Target, the Veg protein from Clostridia: MENMKTIASIKRNIQDHVGDKVTLKANGGRKKVLINNGIIESAHPSIFVVRLDSEDQRTVSYSYSDVLTKTVQLDFSL

Starting antibody Fv, with VH and VL each numbered sequentially: VH: EVTLKESGPALVKPTQTLTLTCTFSGFSLATSGTNAGWIRQPPGKALEWLANIYYYDDKRYNPSLKNRLTISKDTSKNQVVLTMTNMDPVDTATYYCARIGRAAFDVWGQGTMVTVSS VL: DIQMTQSPSSLSASVGDRVTITCLASEDIDGYLAWYQQKPGKAPKLLIYAADSLQSGVPSRFSGSGSGTDYTLTISSLQPEDFATYYCQQNYSYSLTFGGGTKVEIK

The two are predicted to dock like this:
Amino acid sequence: MENMKTIASIKRNIQDHVGDKVTLKANGGRKKVLINNGIIESAHPSIFVVRLDSEDQRTVSYSYSDVLTKTVQLDFSL
Amino acid sequence: EVTLKESGPALVKPTQTLTLTCTFSGFSLATSGTNAGWIRQPPGKALEWLANIYYYDDKRYNPSLKNRLTISKDTSKNQVVLTMTNMDPVDTATYYCARIGRAAFDVWGQGTMVTVSS
Amino acid sequence: DIQMTQSPSSLSASVGDRVTITCLASEDIDGYLAWYQQKPGKAPKLLIYAADSLQSGVPSRFSGSGSGTDYTLTISSLQPEDFATYYCQQNYSYSLTFGGGTKVEIK
Repeated sequence: MENMKTIASIKRNIQDHVGDKVTLKANGGRKKVLINNGIIESAHPSIFVVRLDSEDQRTVSYSYSDVLTKTVQLDFSL
Repeated sequence: EVTLKESGPALVKPTQTLTLTCTFSGFSLATSGTNAGWIRQPPGKALEWLANIYYYDDKRYNPSLKNRLTISKDTSKNQVVLTMTNMDPVDTATYYCARIGRAAFDVWGQGTMVTVSS
Repeated sequence: DIQMTQSPSSLSASVGDRVTITCLASEDIDGYLAWYQQKPGKAPKLLIYAADSLQSGVPSRFSGSGSGTDYTLTISSLQPEDFATYYCQQNYSYSLTFGGGTKVEIK
């Protein structure tokens, strides 16, 4: 079973990966999938922040429910 | 480079409260997003997890010990603090602090030996 | 709590031997498993995270494998500096638990 099945387990997993590289797979709408690499910058009570590897070093935030619903998928294997 | 160092008393009497401090070097707890935990090891025995503290002050405690443990941080001193109440000779162990990364304890302090005896 | 059962509890081996240490979880931990090495009088050192990922600076003779409940640490050719105690640890559940340890001794 994946550790991404409840809000609590998703938050614990992301908290334990702060500072780690991550690959984001997000639904871009209209059957598009957006793939970005970045680092988990911070984990807050209801959201987490990823700093992207883009040249502008933009940050994005997601809720833990976004991971639960697979609106965003995280891969820490890198 | 991040390094961690434990400090606290080497000898504690039964029933007393133990306070251990983990001092970080190479990072600021106030700004770095660093997460930490405490682990102990009785002489000749296996490792036992005690508690974690996360940047936004979320905490996890070993359920078997949670009534005795308090973990906190003092960002002005760049320290993580563990308090354990009602010490007993069975609590004699080396106590380690460690950084959390890669869903593991990726950097460890050298450890501090705490003996509980009358 | 998820119980982690390591086997063997100790083993004797010669330099150059292939060594395999196993770790059995009482329930599926989905690869949330780390391996540590500890030498006498020293703090543990992370070897493997996420079941099979090698920590930076760890020699390539160390490898991890497994899934579900069954995990292994392999040392492909044992070196003198590898005589130590090895621990597995799960970080799947709220309560983090370690295995009992495997002491690797010189034959």

All structures and binding outcomes here are computed predictions, not laboratory measurements.

## Design 1

The replacements are VH tyrosine 54 to arginine and VL tyrosine 94 to phenylalanine. Tyr54 lies against target Gln15 and hydrogen-bonds to Asp16, while Tyr94 rests on target Arg12. Is predicted binding diminished?

Result: Yes, and the starting design remains the running best. The variant has no reliable pose, so contacts cannot explain the loss.

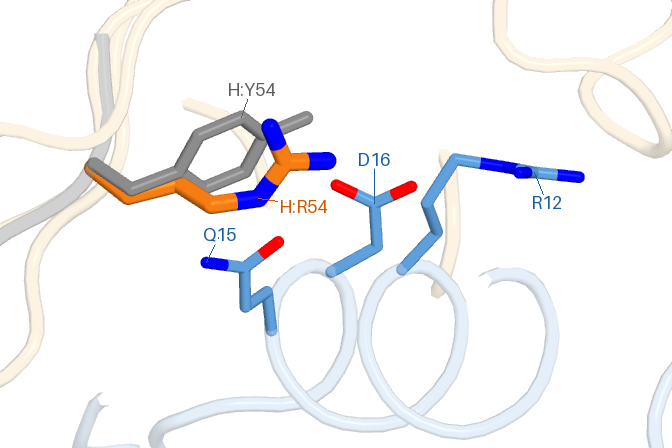
VH tyrosine 54 to arginine, overlaid on the earlier pose, with the old side chain gray, the new one orange and target Arg12, Gln15 and Asp16 blue. In every panel, a dashed line is a polar contact in that particular model; the text follows the consensus of the predictions, so the two can differ.

## Design 2

VH arginine 60 to glutamate is paired with VH arginine 102 to histidine. Arg60 forms a salt bridge with target Asp16 and touches the like-charged target Arg12; Arg102 forms a salt bridge with target Asp20. Does the pair help, hurt or make no difference?

Result: It hurts predicted binding and is dropped. The pose is uncertain, but removing two positive partners for the target's aspartates may contribute.

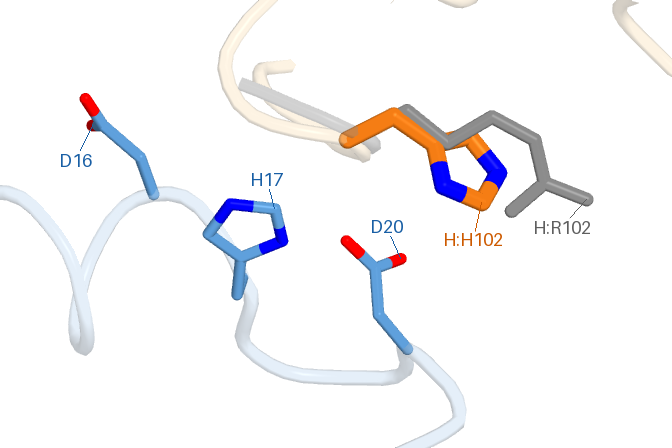
VH arginine 102 to histidine, with target Asp16, His17 and Asp20.

## Design 3

Here the replacements are VH arginine 60 to tyrosine and VH glycine 101 to arginine. Arg60 meets target Arg12 and Asp16, while Gly101 only grazes target Asp16 and Asp20. Does this weaken or strengthen the association?

Result: It weakens the modelled association, and the running best stands. With no dependable structure, neither replacement can be singled out.

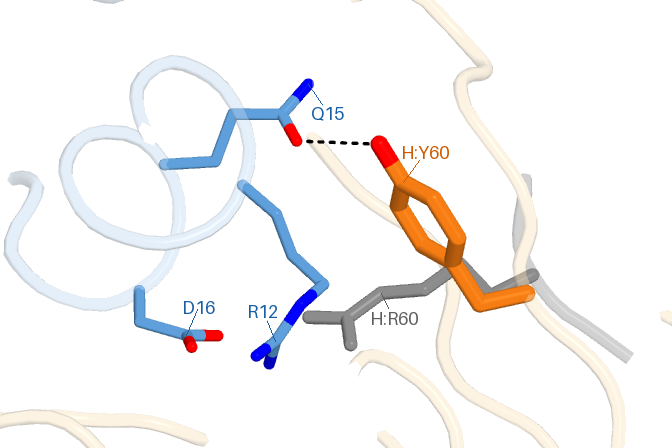
VH arginine 60 to tyrosine, with target Arg12, Gln15 and Asp16.

## Design 4

CDR-H2 takes two replacements, VH tyrosine 54 to histidine and VH tyrosine 56 to isoleucine. The first ring covers target Gln15 and Asp16, the second the target's loop residues His44 and Pro45. Would this variant outcompete the running best?

Result: No, it is predicted to lose and is set aside. Its placement on the target is unresolved, as is the cause.

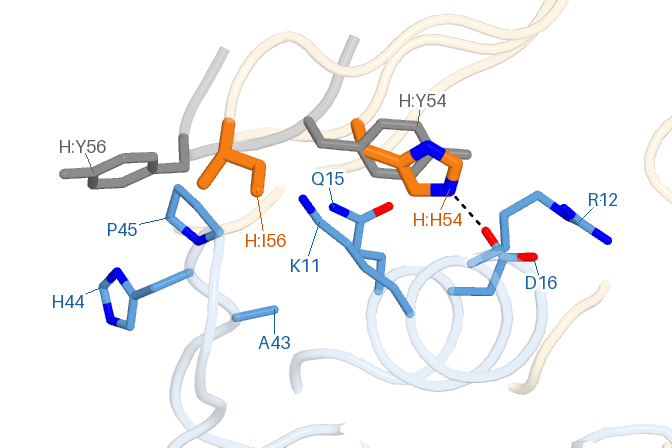
VH tyrosine 54 to histidine and tyrosine 56 to isoleucine, with target Gln15, Asp16, His44 and Pro45.

## Design 5

VH tyrosine 54 to phenylalanine comes with VL asparagine 91 to arginine. Both original residues hydrogen-bond to target Asp16. Is there any binding penalty?

Result: Yes, a predicted penalty, so neither is kept. No trustworthy pose emerges. Phenylalanine lacks tyrosine's hydroxyl and arginine is much longer than asparagine, so either might disturb the fit around Asp16.

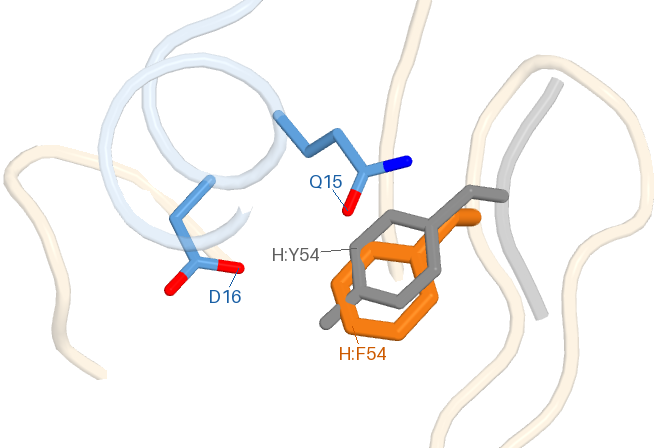
VH tyrosine 54 to phenylalanine, with target Gln15 and Asp16.

## Design 6

This design combines VH arginine 102 to glycine, VL tyrosine 32 to serine and VL tyrosine 94 to serine. Arg102 pairs with target Asp20, Tyr32 hydrogen-bonds to target Asn13, and Tyr94 leans on target Arg12. How is the thermodynamic favourability of binding affected?

Result: It is predicted to go down, leaving the running best unchanged. The new contacts are uncertain, though shrinking three large side chains plausibly sacrifices too much interface.

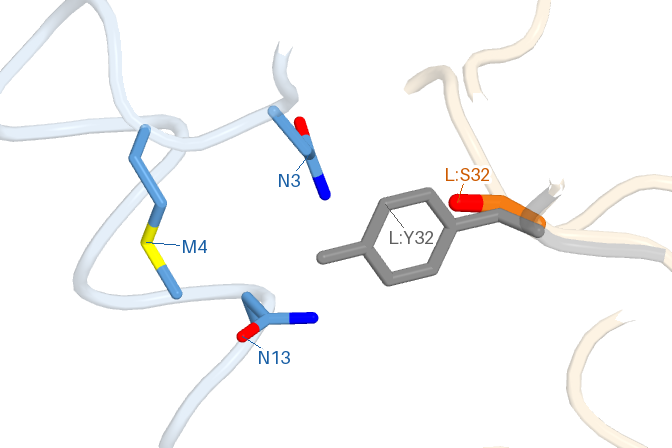
VL tyrosine 32 to serine, overlaid on the earlier pose, with target Asn3, Met4 and Asn13.

## Design 7

The replacements are VH asparagine 35 to leucine and VH arginine 60 to glutamine. Asn35 hydrogen-bonds to the backbone of target Gln15, and Arg60 pairs with target Asp16. Is binding diminished?

Result: Yes, predicted binding falls and both are discarded. The binder cannot be placed with confidence. One possible cost is that leucine's side chain cannot supply the hydrogen bond made by Asn35.

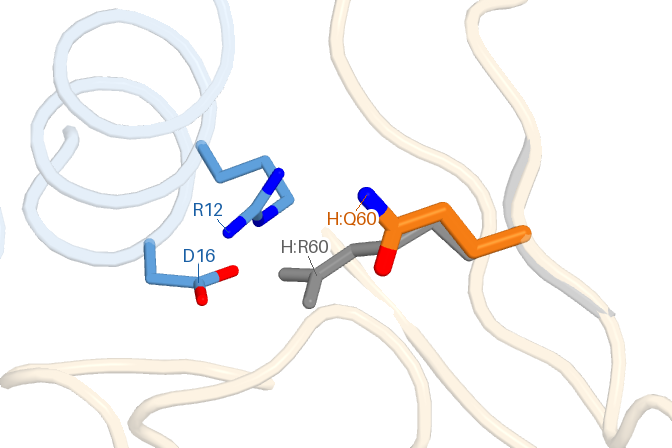
VH arginine 60 to glutamine, overlaid on the earlier pose, with target Arg12 and Asp16.

## Design 8

VH tyrosine 55 to glutamine accompanies VH glycine 101 to arginine. Tyr55 has no consistent contact with the target, and Gly101 just brushes target Asp16 and Asp20. Is this pair helpful, harmful or neutral?

Result: It helps predicted binding greatly, and this design becomes the running best. Gln55 touches target Ser42 and hydrogen-bonds to the backbone of target Ala43, while VH Arg60 gains a hydrogen bond to the backbone of target Arg12. Arg101 only skims target Asp16, Val18, Gly19 and Asp20. The new hydrogen bonds and the positive charge near two aspartates may both contribute.

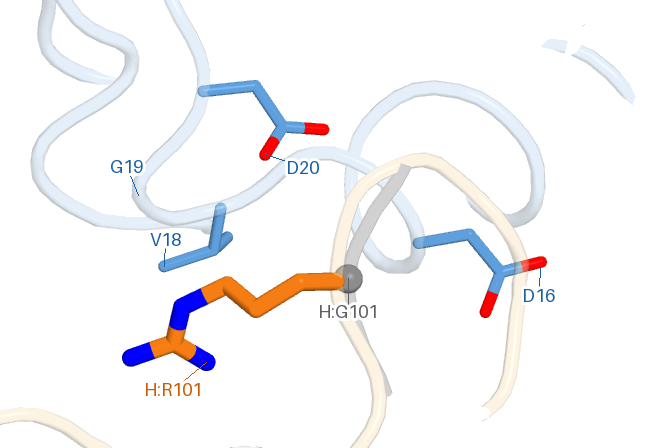
VH glycine 101 to arginine, with target Asp16, Val18, Gly19 and Asp20.

## Design 9

This design makes three replacements: VH tyrosine 56 to leucine, VH arginine 60 to tyrosine and VL tyrosine 94 to leucine. Tyr56 lies along target Ala43 to Pro45, hydrogen-bonding to His44. Arg60 and Tyr94 both touch target Arg12, and Arg60 pairs with target Asp16. Would the variant outcompete the running best?

Result: Yes, it is predicted to, and all three carry forward. Leu56 still touches the loop and reaches target Gln15, adding a hydrogen bond from its own backbone. VH Gln55 also bonds to the Gln15 backbone. Tyr60 lightly contacts target Ala8 and Arg12, Leu94 sits against both, and VH Tyr54 trades target Asp16 for Arg12. A closer fit at Gln15 and less repulsion near Arg12 may outweigh the lost salt bridge.

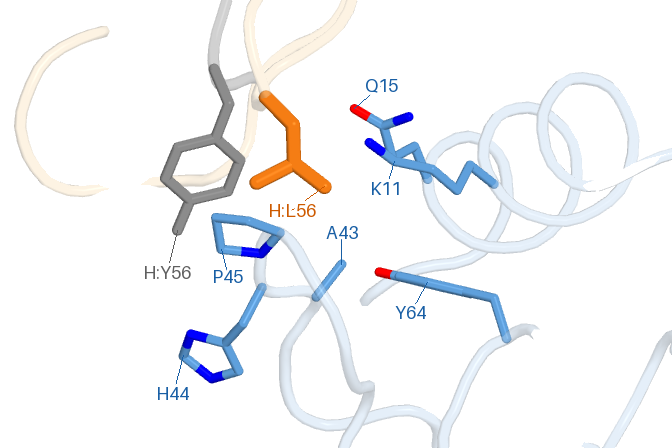
VH tyrosine 56 to leucine, with the old binder overlaid on the new pose, beside target Gln15, Ala43, His44 and Pro45.

## Design 10

The replacements are VH leucine 56 to phenylalanine, VH alanine 103 to glycine and VL asparagine 91 to serine. Leu56 spans target Gln15 and Ala43 to Pro45, Ala103 touches target Asp16, and the Asn91 backbone bonds to target Arg12. Does the association weaken or strengthen?

Result: It weakens in the prediction, so the running best stays. Ser91 keeps the backbone bond and Gly103 gains one to Asp16. However, Phe56 loses Gln15, and VH Gln55 loses its bond to that residue's backbone, suggesting that the bulkier ring fits less well.

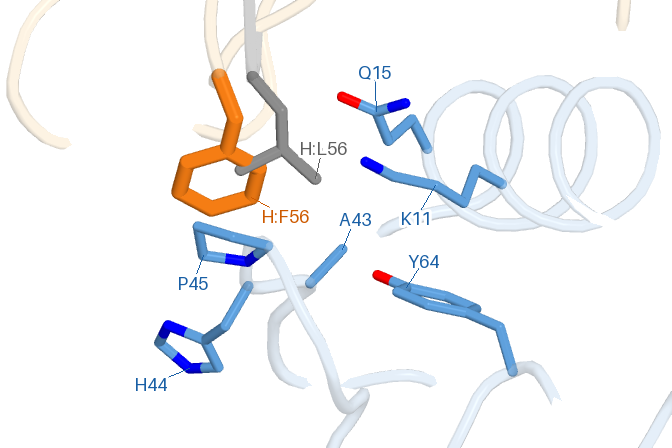
VH leucine 56 to phenylalanine, with target Gln15, Ala43, His44 and Pro45.

## Design 11

CDR-H3 receives VH isoleucine 100 to threonine and VH alanine 103 to glycine. Ile100 scarcely reaches target Asp16, while Ala103 rests against it. Is there any binding penalty?

Result: None; it is a predicted bonus, and this becomes the running best. Thr100 and the backbones of Gly103 and VH Arg101 all hydrogen-bond to Asp16. VH Tyr54 regains contact there, and VH Arg102 meets target His17. A carboxylate probably prefers these polar partners to hydrocarbon, although neither replacement is tested alone.

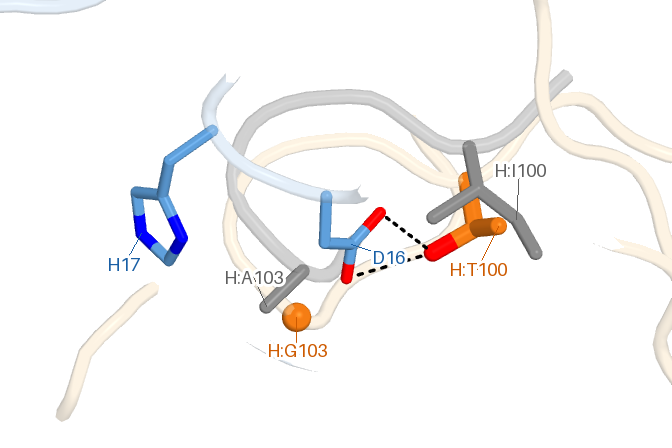
VH isoleucine 100 to threonine and alanine 103 to glycine, with target Asp16 and His17.

## Design 12

VH tyrosine 54 to histidine is combined with VL tyrosine 92 to leucine. Tyr54 covers target Arg12, Gln15 and Asp16. Tyr92 touches target Asn3, and its backbone bonds to Asn3 and Arg12. What happens to the thermodynamic favourability of binding?

Result: The computed favourability goes down, and neither is retained. His54 touches only Arg12, and Leu92 contacts target Asn3 and Met4 without the backbone bonds. VH Asn35 gains a bond to Asp16 as VH Arg101 loses one. Reduced coverage of the target helix and the lost backbone bonds could explain the decline.

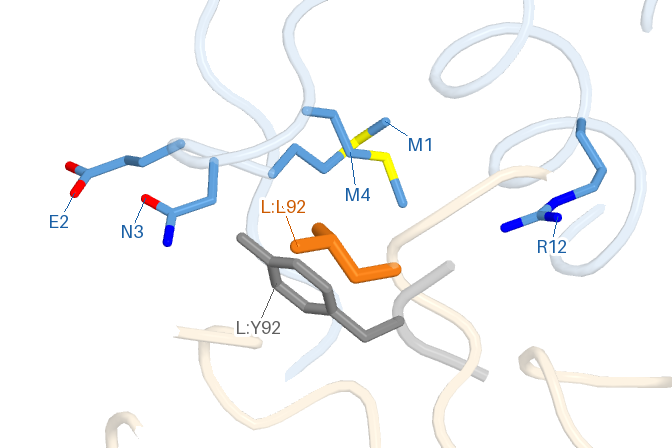
VL tyrosine 92 to leucine, with target Asn3, Met4 and Arg12.

## Design 13

The replacements are VH asparagine 35 to glycine and VH leucine 56 to phenylalanine. Asn35 bonds to the backbone of target Gln15, while Leu56 contacts target Lys11, Gln15 and Ala43 to Pro45. Is binding diminished?

Result: Yes, predicted binding drops sharply, and the running best holds. Gly35 makes no lasting contact. Phe56 keeps the same neighbours, but VH positions 35, 55 and 56 each lose a hydrogen bond to Gln15, and VH Tyr54 leaves target Gln15 and Asp16. New bonds to the backbone of target Ala43 apparently cannot compensate.

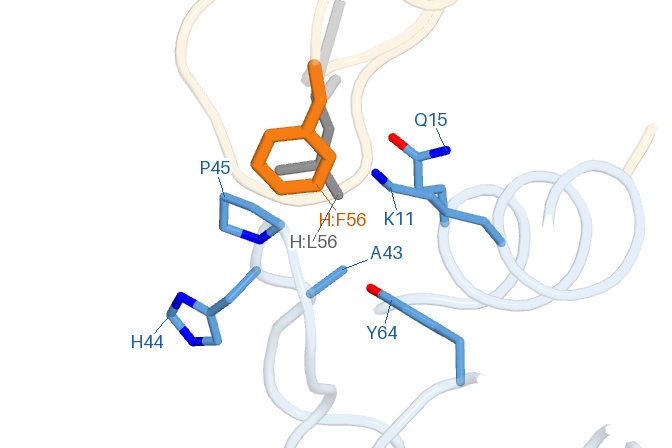
VH leucine 56 to phenylalanine, with target Lys11, Gln15 and Ala43 to Pro45.

## Design 14

VH leucine 56 to phenylalanine now accompanies VH threonine 100 to leucine. Leu56 bridges target Lys11, Gln15 and the Ala43 to Pro45 loop, and Thr100 hydrogen-bonds to target Asp16. Does the pair help, hurt or make no difference?

Result: It hurts predicted binding severely and is dropped. Phe56 retains only the loop, Leu100 hardly contacts Asp16, and VH Gln55 loses its bond to the Gln15 backbone. VH Tyr54 and Tyr60 also lose contacts. Loosening the hold on both Gln15 and Asp16 probably accounts for the large decline.

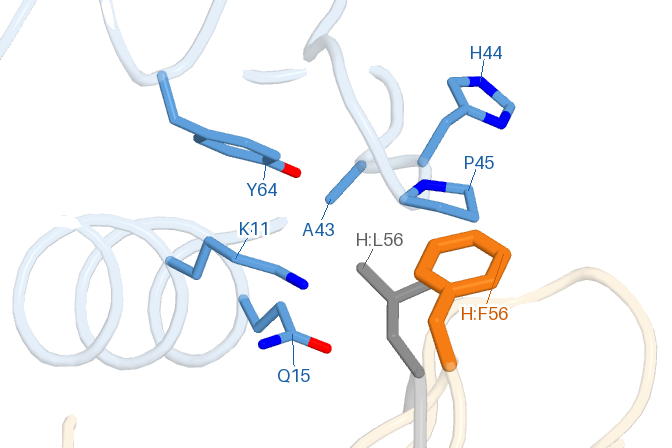
VH leucine 56 to phenylalanine, beside target Lys11, Gln15, His44 and Pro45.

## Design 15

The replacements are VH tyrosine 54 to glutamine and VH leucine 56 to glycine. Tyr54 lies across target Arg12, Gln15 and Asp16, while Leu56 sits between that helix and the target's Ala43 to Pro45 loop. Does the association weaken or strengthen?

Result: The modelled association weakens greatly, so neither is kept. Gln54 hydrogen-bonds to Gln15 and Asp16, but Gly56 has no stable contact, and VH Thr100, Arg101 and Gly103 all lose their bonds to Asp16. New VL contacts with target Met1 and Met4 suggest that the binder shifts when these two side chains shrink.

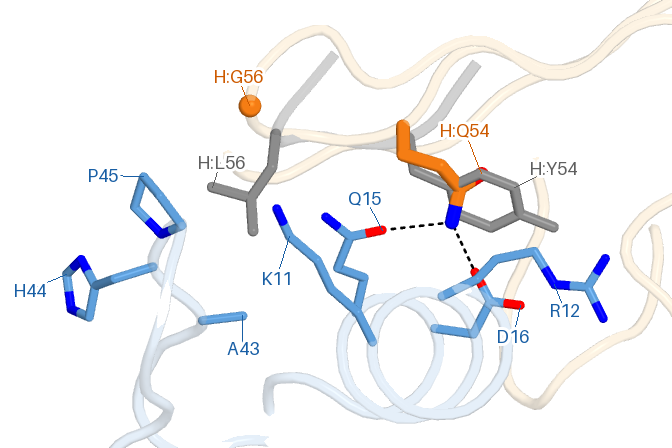
VH tyrosine 54 to glutamine and leucine 56 to glycine, with target Arg12, Gln15, Asp16 and Ala43 to Pro45.

## What the predictions favour

The overall best is design 11, which also carries the replacements from designs 8 and 9 and is predicted to bind far better than the start: VH: EVTLKESGPALVKPTQTLTLTCTFSGFSLATSGTNAGWIRQPPGKALEWLANIYQLDDKYYNPSLKNRLTISKDTSKNQVVLTMTNMDPVDTATYYCARTRRGAFDVWGQGTMVTVSS VL: DIQMTQSPSSLSASVGDRVTITCLASEDIDGYLAWYQQKPGKAPKLLIYAADSLQSGVPSRFSGSGSGTDYTLTISSLQPEDFATYYCQQNYSLSLTFGGGTKVEIK

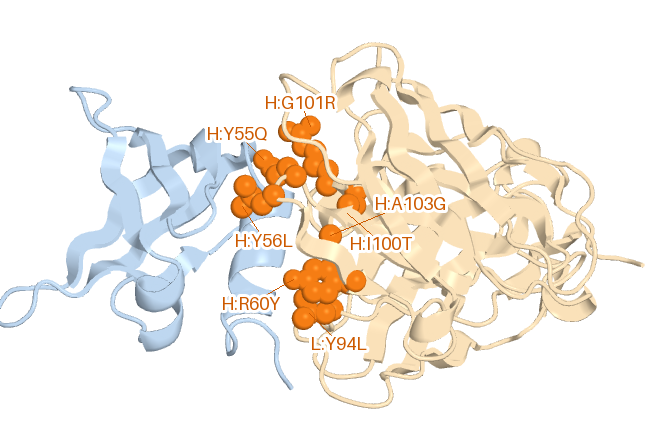
The final complex, with the target pale blue, the binder pale orange and side chains that differ from the start shown as orange spheres.

The confidently modelled interface centres on the target helix bearing Lys11, Arg12, Gln15 and Asp16. Because every design changes several residues, preferences at single positions are inferences. Context matters too: VH Tyr60, Arg101 and Gly103 each appear in both losing and winning designs.

Around target Asp16, the predictions favour hydrogen-bond donors: a small polar side chain at VH Thr100 and the adjoining backbone through Gly103. Target Asp20 suits positive charge, supplied by VH Arg101 and Arg102. Target Gln15 takes hydrogen bonds from polar VH Asn35, Gln55 and Asp58, and Asp58 also pairs with target Lys11.

For packing, they favour tyrosine at VH 54 across the helix and leucine at VH 56 between helix and loop. Uncharged VH Tyr60 and VL Leu94 rest against target Arg12, which bonds to the backbone of VL 91 to 93, while VL Tyr32 and Tyr92 hold target Asn3.

The predictions argue against replacing VH Tyr54, putting phenylalanine or glycine at VH 56, removing the charge at VH 102, or losing the polar side chains at VH 35 and 100. Above all, they favour keeping the hydrogen bonds to target Gln15 and Asp16 together.